Side-chain substitutions in a nanobody designed against a bacterial antitoxin

The target is an MbcA/ParS/Xre antitoxin family protein from Photobacterium leiognathi.

Target sequence: MYMNIEYTQKNIRELGLDIFGDEVLFQKWLQTPIPALAGKTPNELCNTKDGRIQVWHVLSAIRYGDFS

Starting nanobody, numbered sequentially along the chain: QVQLQQSGGGLVQAGGSLRLSCAASGRTFRIVTVGWFRQAPGKEREFVGGILWASGGTTYADSVRGRFTISRDDAKATVYLQMNSLKPEDTAVYYCATLSFDLRSPSGLLRVIWGQGTQVTVSS

Co-folded model of the target and the binder:
Amino acid sequence: MYMNIEYTQKNIRELGLDIFGDEVLFQKWLQTPIPALAGKTPNELCNTKDGRIQVWHVLSAIRYGDFS
Amino acid sequence: QVQLQQSGGGLVQAGGSLRLSCAASGRTFRIVTVGWFRQAPGKEREFVGGILWASGGTTYADSVRGRFTISRDDAKATVYLQMNSLKPEDTAVYYCATLSFDLRSPSGLLRVIWGQGTQVTVSS
Repeated sequence: MYMNIEYTQKNIRELGLDIFGDEVLFQKWLQTPIPALAGKTPNELCNTKDGRIQVWHVLSAIRYGDFS
Repeated sequence: QVQLQQSGGGLVQAGGSLRLSCAASGRTFRIVTVGWFRQAPGKEREFVGGILWASGGTTYADSVRGRFTISRDDAKATVYLQMNSLKPEDTAVYYCATLSFDLRSPSGLLRVIWGQGTQVTVSS
């Protein structure tokens, strides 16, 4: 049984640190315009639930070679 | 410039093994992840597996899980794809690619760099 994911800023941070390995790289990524986010930065999207869902999916996709 | 140098490929009989290497060289950068991909003639490129550089965590496509293993040598900035129990359907050109931050860029831009590809042919 899978737990439901809450798309909170805390949960995004935990996933980002797992992927990037350190705070400095994660913070740089948060400030980077991302093509999969229509050129927006993850930081500017994280203020809304819908934006956090988009950010979560981009982070999750990195594990599967989707580097967009 | 960052370059990825691939090696290892070739012809092998079904059931055999090969190890591919992907060595990163060039200007200063911070690797986030390395992915392995393959493309058979007439097909779209597909993901084979990847490794998160910091943690060593690996992910594999279903078609290769249990047969392929990704590892890294941090000191050599090199990633390996160990391919066991090879099947004819594994025949493809294999590519490595990195997602990394360019440390010379003030913004720390993310870059994707692809290796040149290496042919793997598995005969039945």

All structures and binding outcomes described here are computed predictions, not measurements.

The first mutant, Phe29Arg in CDR1 of the nanobody, is predicted to impair binding. Neither side chain makes lasting contact with the target, but the neighboring Arg30 loses its salt bridge to target Asp22 and its contact with target Leu25. Nanobody Phe101 also parts from target Trp29. The phenylalanine may therefore help indirectly, by holding CDR1 in shape. The starting design remains the parent for the next substitution.

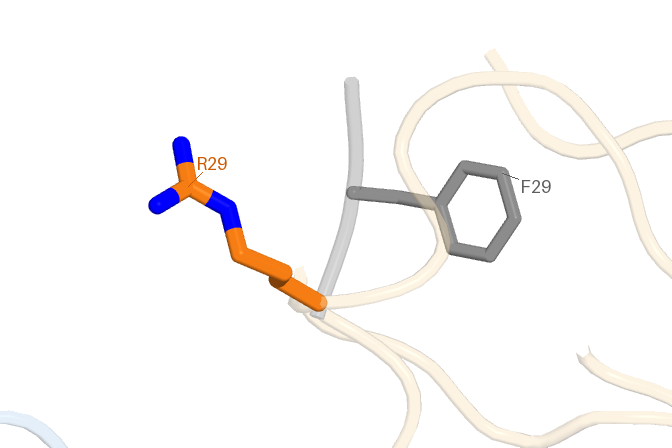
Phe29Arg, with the old binder overlaid on the new pose and no target residue near enough to draw; close-ups show the old side chain in gray, the new in orange and target residues in blue. These views use one predicted model apiece and draw its polar contacts as dashes; the text counts only contacts that most of the models share.

Leu52Tyr, in CDR2, is predicted to impair binding severely. The parent's leucine rests against target Ile19, whereas the mutant cannot be placed reliably on the target. The larger, rigid ring may not fit here, although there are no dependable contacts to confirm this.

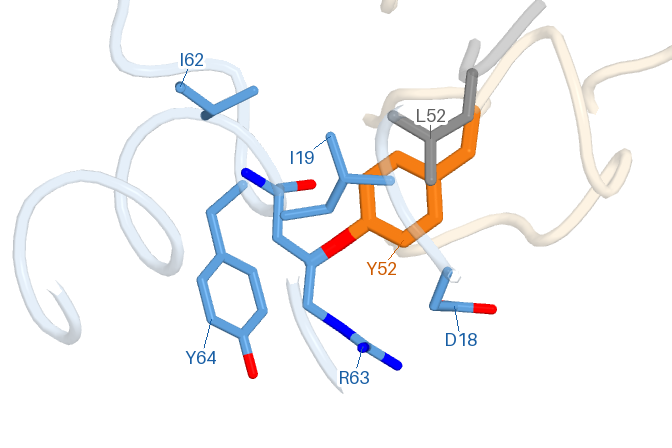
Leu52Tyr with target Asp18, Ile19, Ile62, Arg63 and Tyr64.

A large loss of binding is predicted for Val32Leu, in CDR1. The valine sits against the hydrophobic side chains of target Ile19 and Phe20. Leucine is also hydrophobic and only one carbon larger, yet it yields no trustworthy model of the complex, suggesting that size and branching matter here.

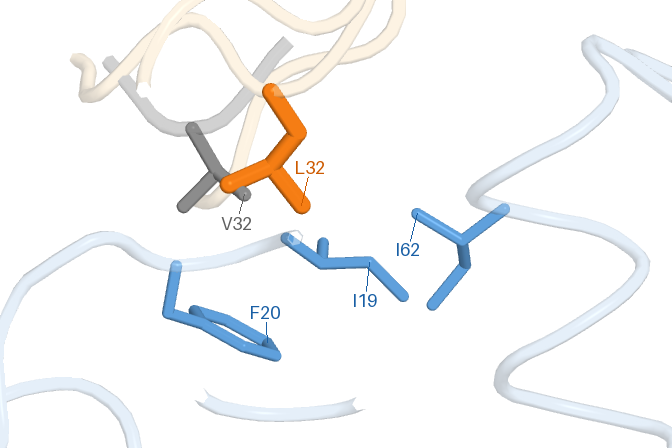
Val32Leu with target Ile19, Phe20 and Ile62.

Leu52Ala is predicted to impair binding. Alanine gives up the contact with target Ile19 and only grazes target Arg63. Nanobody Thr33 gains a hydrogen bond to the backbone of target Ile62, and Ala97 meets target Phe67, but nanobody Phe37 and Phe101 lose target Gly65 and Trp29, respectively. Taken with the tyrosine mutant, this suggests that position 52 needs a medium-sized side chain.

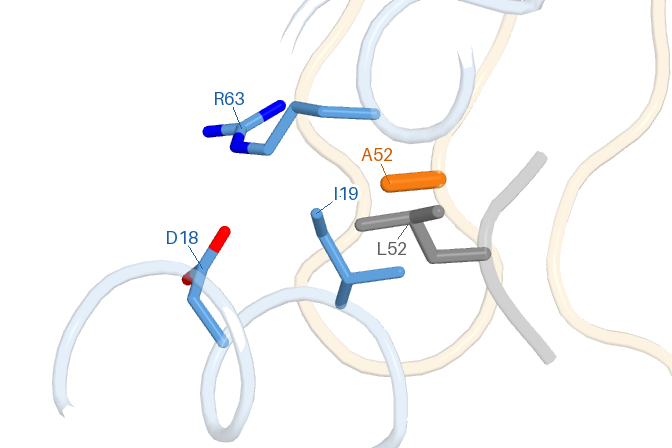
Leu52Ala with target Asp18, Ile19 and Arg63.

Thr33Lys, in CDR1, is predicted to improve binding. Threonine touches only target Phe67. Lysine keeps that contact and also forms hydrogen bonds to the backbone of target Ile62, Arg63 and Gly65. These residues lie where a helix ends, and the exposed carbonyl oxygens at such a site are plausible partners for a positively charged amino group. Nearby, nanobody Phe47 shifts from target Tyr64 and Gly65 to Asp66, Phe37 leaves target Gly65, and Leu52 and Ala97 gain target Arg63 and Phe67, respectively. This mutant becomes the parent.

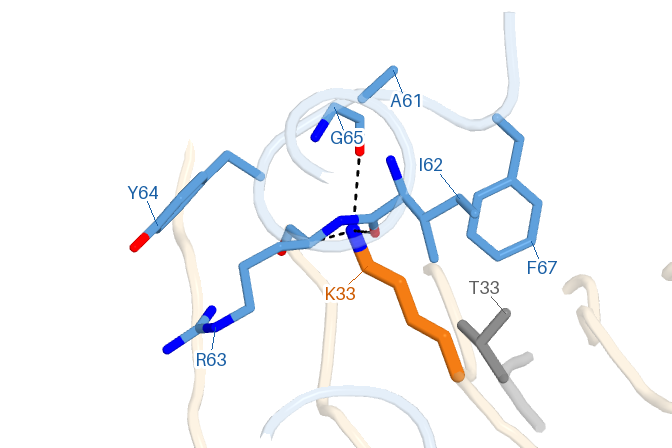
Thr33Lys with target Ala61, Ile62, Arg63, Tyr64, Gly65 and Phe67.

For Gly57Met, in CDR2, the prediction is improved binding. Glycine has no side chain and only brushes target Arg63, while methionine lies against both Arg63 and Tyr64. Its flexible, nonpolar chain probably covers surface that was left open, since both the stem of an arginine and the ring of a tyrosine can make hydrophobic contacts. Met57 joins Lys33 in the parent.

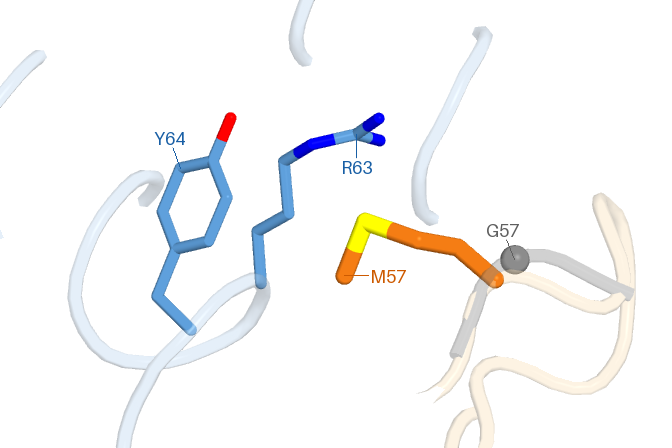
Gly57Met with target Arg63 and Tyr64.

Leu109Glu, in CDR3, leaves predicted binding about the same. Leucine contacts Thr32 and Ile34 in a target loop, and glutamate retains only a glancing contact with Thr32. Meanwhile, nanobody Leu110 gains contact with target Trp29. Either this compensates or the Leu109 contacts contribute little. The parent keeps its leucine.

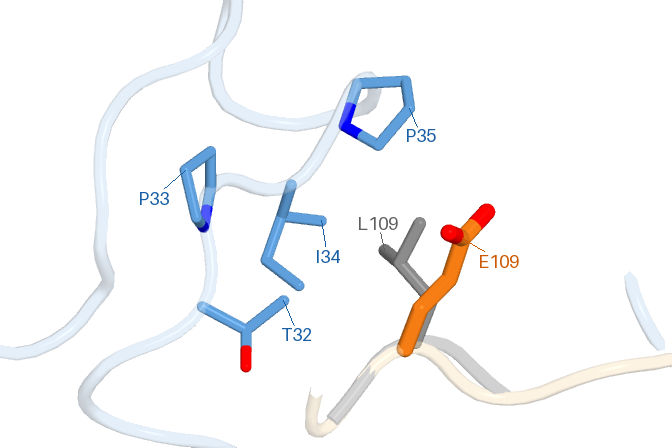
Leu109Glu with target Thr32, Pro33, Ile34 and Pro35.

Val32Trp is predicted to impair binding greatly. Where valine nestles against target Ile19 and Phe20, the bulky indole gives no reliable bound arrangement. As with leucine, a shortage of room is the likely cause.

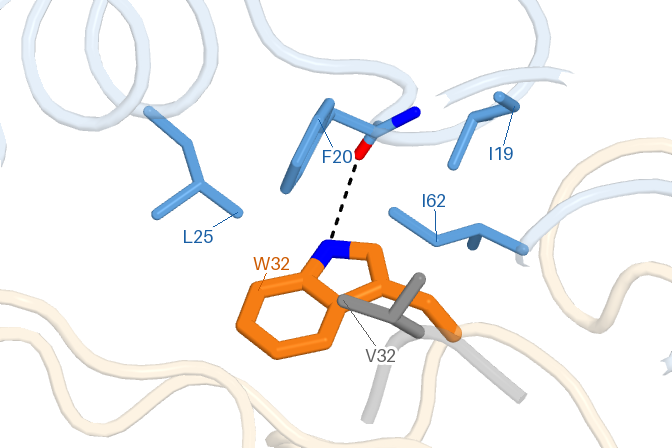
Val32Trp with target Ile19, Phe20, Leu25 and Ile62.

With Val32Lys, predicted binding again falls sharply, and the position of the nanobody on the target becomes uncertain. Lysine is longer than valine and would bring a charge to the nonpolar surface of target Ile19 and Phe20. The residue that suits position 33 thus appears ill suited to the site next door.

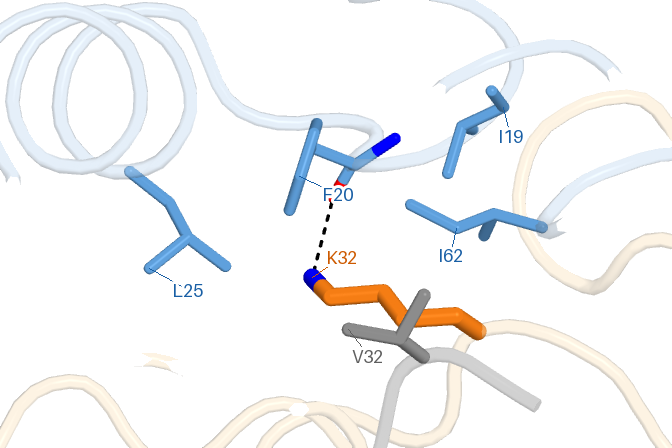
Val32Lys with target Ile19, Phe20, Leu25 and Ile62.

Arg30Leu, in CDR1, is predicted to impair binding markedly. Leucine preserves the contact with target Leu25 but cannot replace the salt bridge to target Asp22. CDR3 also changes: Leu103 meets target Lys28, but the backbone hydrogen bonds from Ser105 to target Lys28 and from Gly108 to target Thr32 disappear, as does the contact of Leu110 with target Phe20. The charge pair seems to help anchor the interface.

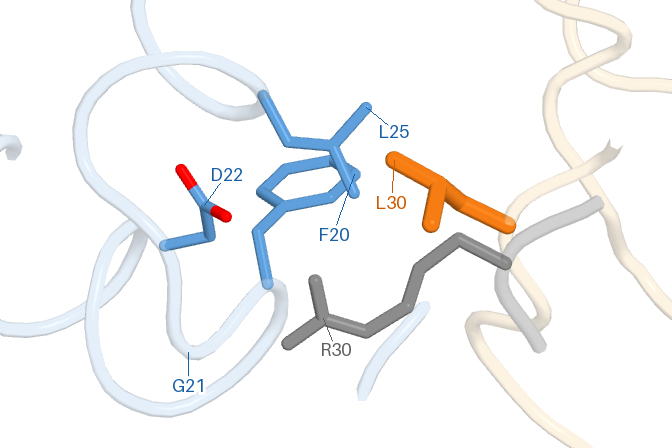
Arg30Leu with target Phe20, Gly21, Asp22 and Leu25.

Val32Leu, now made in the parent carrying Lys33 and Met57, is once more predicted to impair binding severely. This time leucine is seen against target Ile19 and Phe20, just as valine is, and the losses lie elsewhere. Nanobody Lys33 loses its hydrogen bond to the backbone of target Arg63, and Met57 parts from target Tyr64. Nanobody Ser105 loses its backbone bond to target Lys28, although Phe101 now touches that residue. The larger side chain probably fits only by displacing other parts of the nanobody.

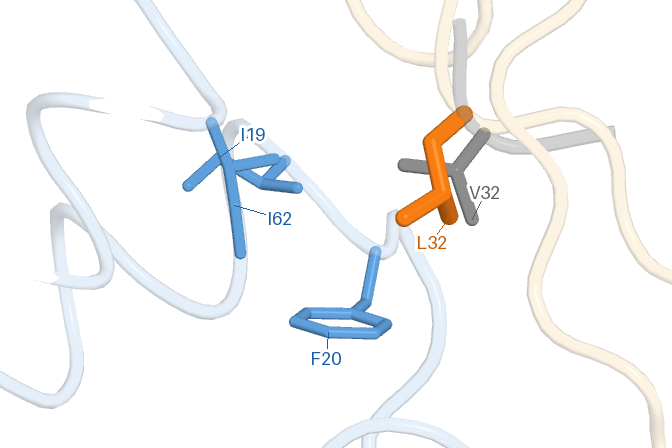
Val32Leu in the Lys33 and Met57 background, with target Ile19, Phe20 and Ile62.

Gly108Leu, in CDR3, brings a steep drop in predicted binding. The glycine makes a backbone hydrogen bond to target Thr32. Leucine instead leans against target Lys28, and the backbone bond between that lysine and nanobody Ser105 is lost too. A new side-chain contact appears to be a poor exchange for the close approach that glycine allows.

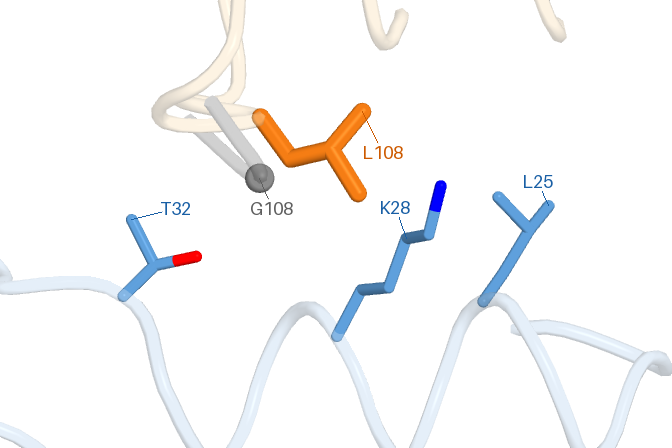
Gly108Leu with target Leu25, Lys28 and Thr32.

Phe101Met, also in CDR3, is predicted to improve binding. In the parent, phenylalanine contacts target Phe20, Leu25 and Trp29. Methionine keeps all of these and adds target Lys28, which also gains hydrogen bonds with the backbone of nanobody Asp102 and Leu103. A slimmer, more flexible side chain may fill the hydrophobic site while letting the loop settle closer to the lysine. The mutant becomes the new parent.

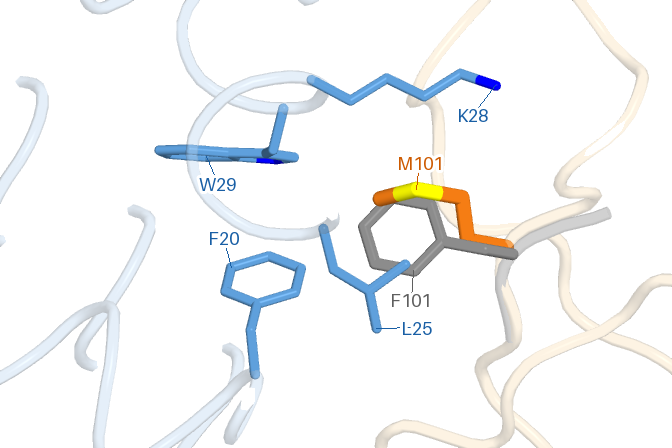
Phe101Met with target Phe20, Leu25, Lys28 and Trp29.

Gly108Arg is predicted to impair binding substantially. The backbone bond to target Thr32 is lost, and arginine finds no stable partner. Although nanobody Leu109 reaches target Trp29, Met101, Asp102 and Leu103 all lose their interactions with target Lys28. Since a nonpolar and a charged replacement both fare badly, the loop probably depends on the small size or backbone freedom of glycine.

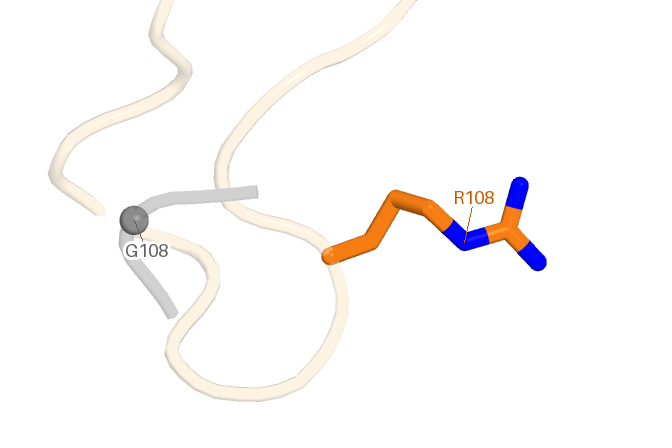
Gly108Arg, with the old binder overlaid on the new pose and no target residue near enough to draw.

Lys33Arg makes little difference to predicted binding. Arginine reproduces the hydrogen bonds to the backbone of target Ile62, Arg63 and Gly65, along with the Phe67 contact. It also lies against target Arg63 and Tyr64, and nanobody Leu99 gains target Ile62, but these additions bring no clear benefit. What seems to count is a long, positively charged hydrogen-bond donor. Lys33 is retained.

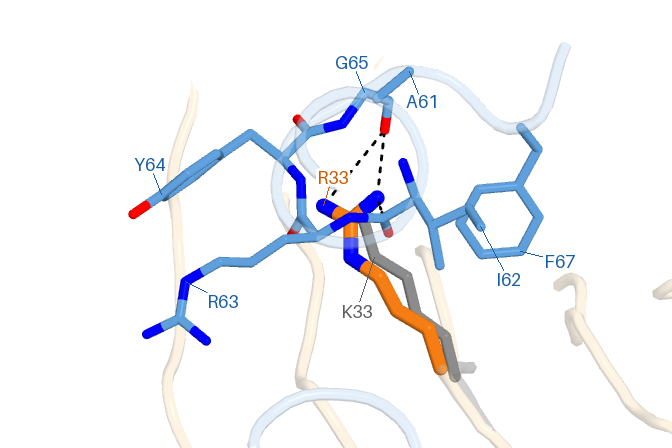
Lys33Arg with target Ala61, Ile62, Arg63, Tyr64, Gly65 and Phe67.

Leu110Ile, in CDR3, is predicted to impair binding strongly. Leucine rests against target Phe20 and Ile62, whereas its isomer only skims target Trp29 and Thr32. Nanobody Ser107 gains a backbone bond to target Thr32, but Asp102 and Leu103 lose theirs to target Lys28, and nanobody Val32 parts from target Ile19. Branching closer to the backbone may keep isoleucine from reaching the site that leucine fills.

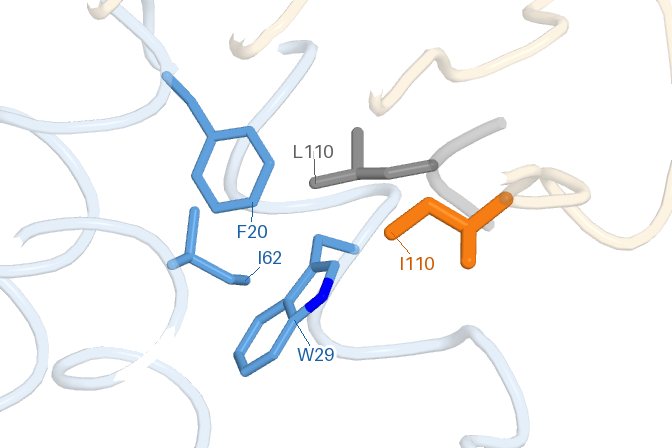
Leu110Ile with target Phe20, Trp29 and Ile62.

For Leu110Gly, too, a large loss of binding is predicted. Removing the side chain abolishes the contacts with target Phe20 and Ile62. The backbone bonds from nanobody Asp102 and Leu103 to target Lys28, and from Gly108 to target Thr32, go with them. Both substitutions at position 110 suggest that a well-seated leucine holds the surrounding loop against the target.

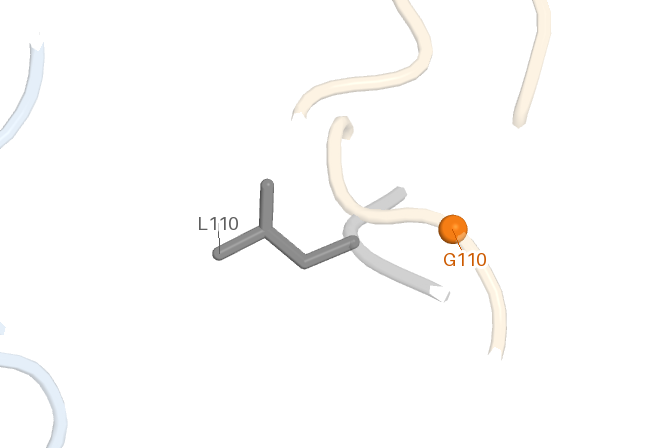
Leu110Gly, with the old binder overlaid on the new pose and no target residue near enough to draw.

The best design carries Thr33Lys, Gly57Met and Phe101Met. It is predicted to bind far better than the starting nanobody, and its interface is modelled with confidence.

Final nanobody sequence: QVQLQQSGGGLVQAGGSLRLSCAASGRTFRIVKVGWFRQAPGKEREFVGGILWASGMTTYADSVRGRFTISRDDAKATVYLQMNSLKPEDTAVYYCATLSMDLRSPSGLLRVIWGQGTQVTVSS

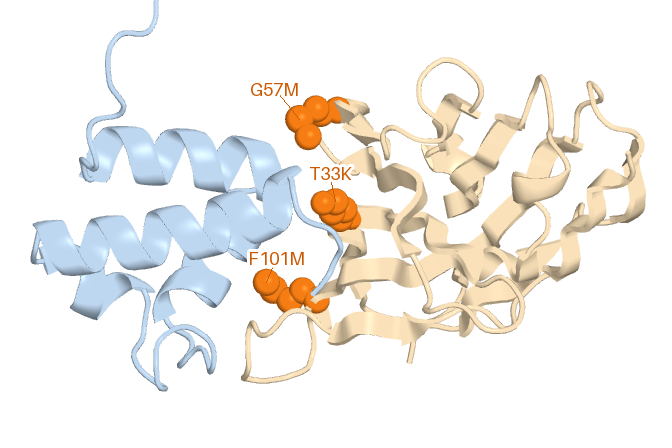
The whole final complex, with the target in pale blue, the binder in pale orange and the side chains that differ from the start as orange spheres.

For this target, the predictions favor closely fitted nonpolar side chains around its Ile19, Phe20, Leu25, Trp29 and Ile62: a small valine at nanobody position 32, a flexible methionine at 101 and a leucine at 110. Leu52 and Met57 cover target Arg63, with Met57 extending to Tyr64. Nanobody Phe37, Ala97, Leu99 and Val112 surround target Phe67, although their contributions are untested.

The favored polar anchors are Arg30, paired with target Asp22, and lysine or arginine at position 33, directed at the backbone of target Ile62, Arg63 and Gly65. The CDR3 backbone should stay within hydrogen-bonding reach of target Lys28 and Thr32, which calls for glycine at 108, while position 109 tolerates glutamate. The predictions argue against added bulk or charge at 32, a much larger or smaller residue at 52, a side chain at 108, loss of the charge at 30, and reshaping or removing the leucine at 110. They also favor keeping nanobody Phe29, even though it makes no lasting contact with the target.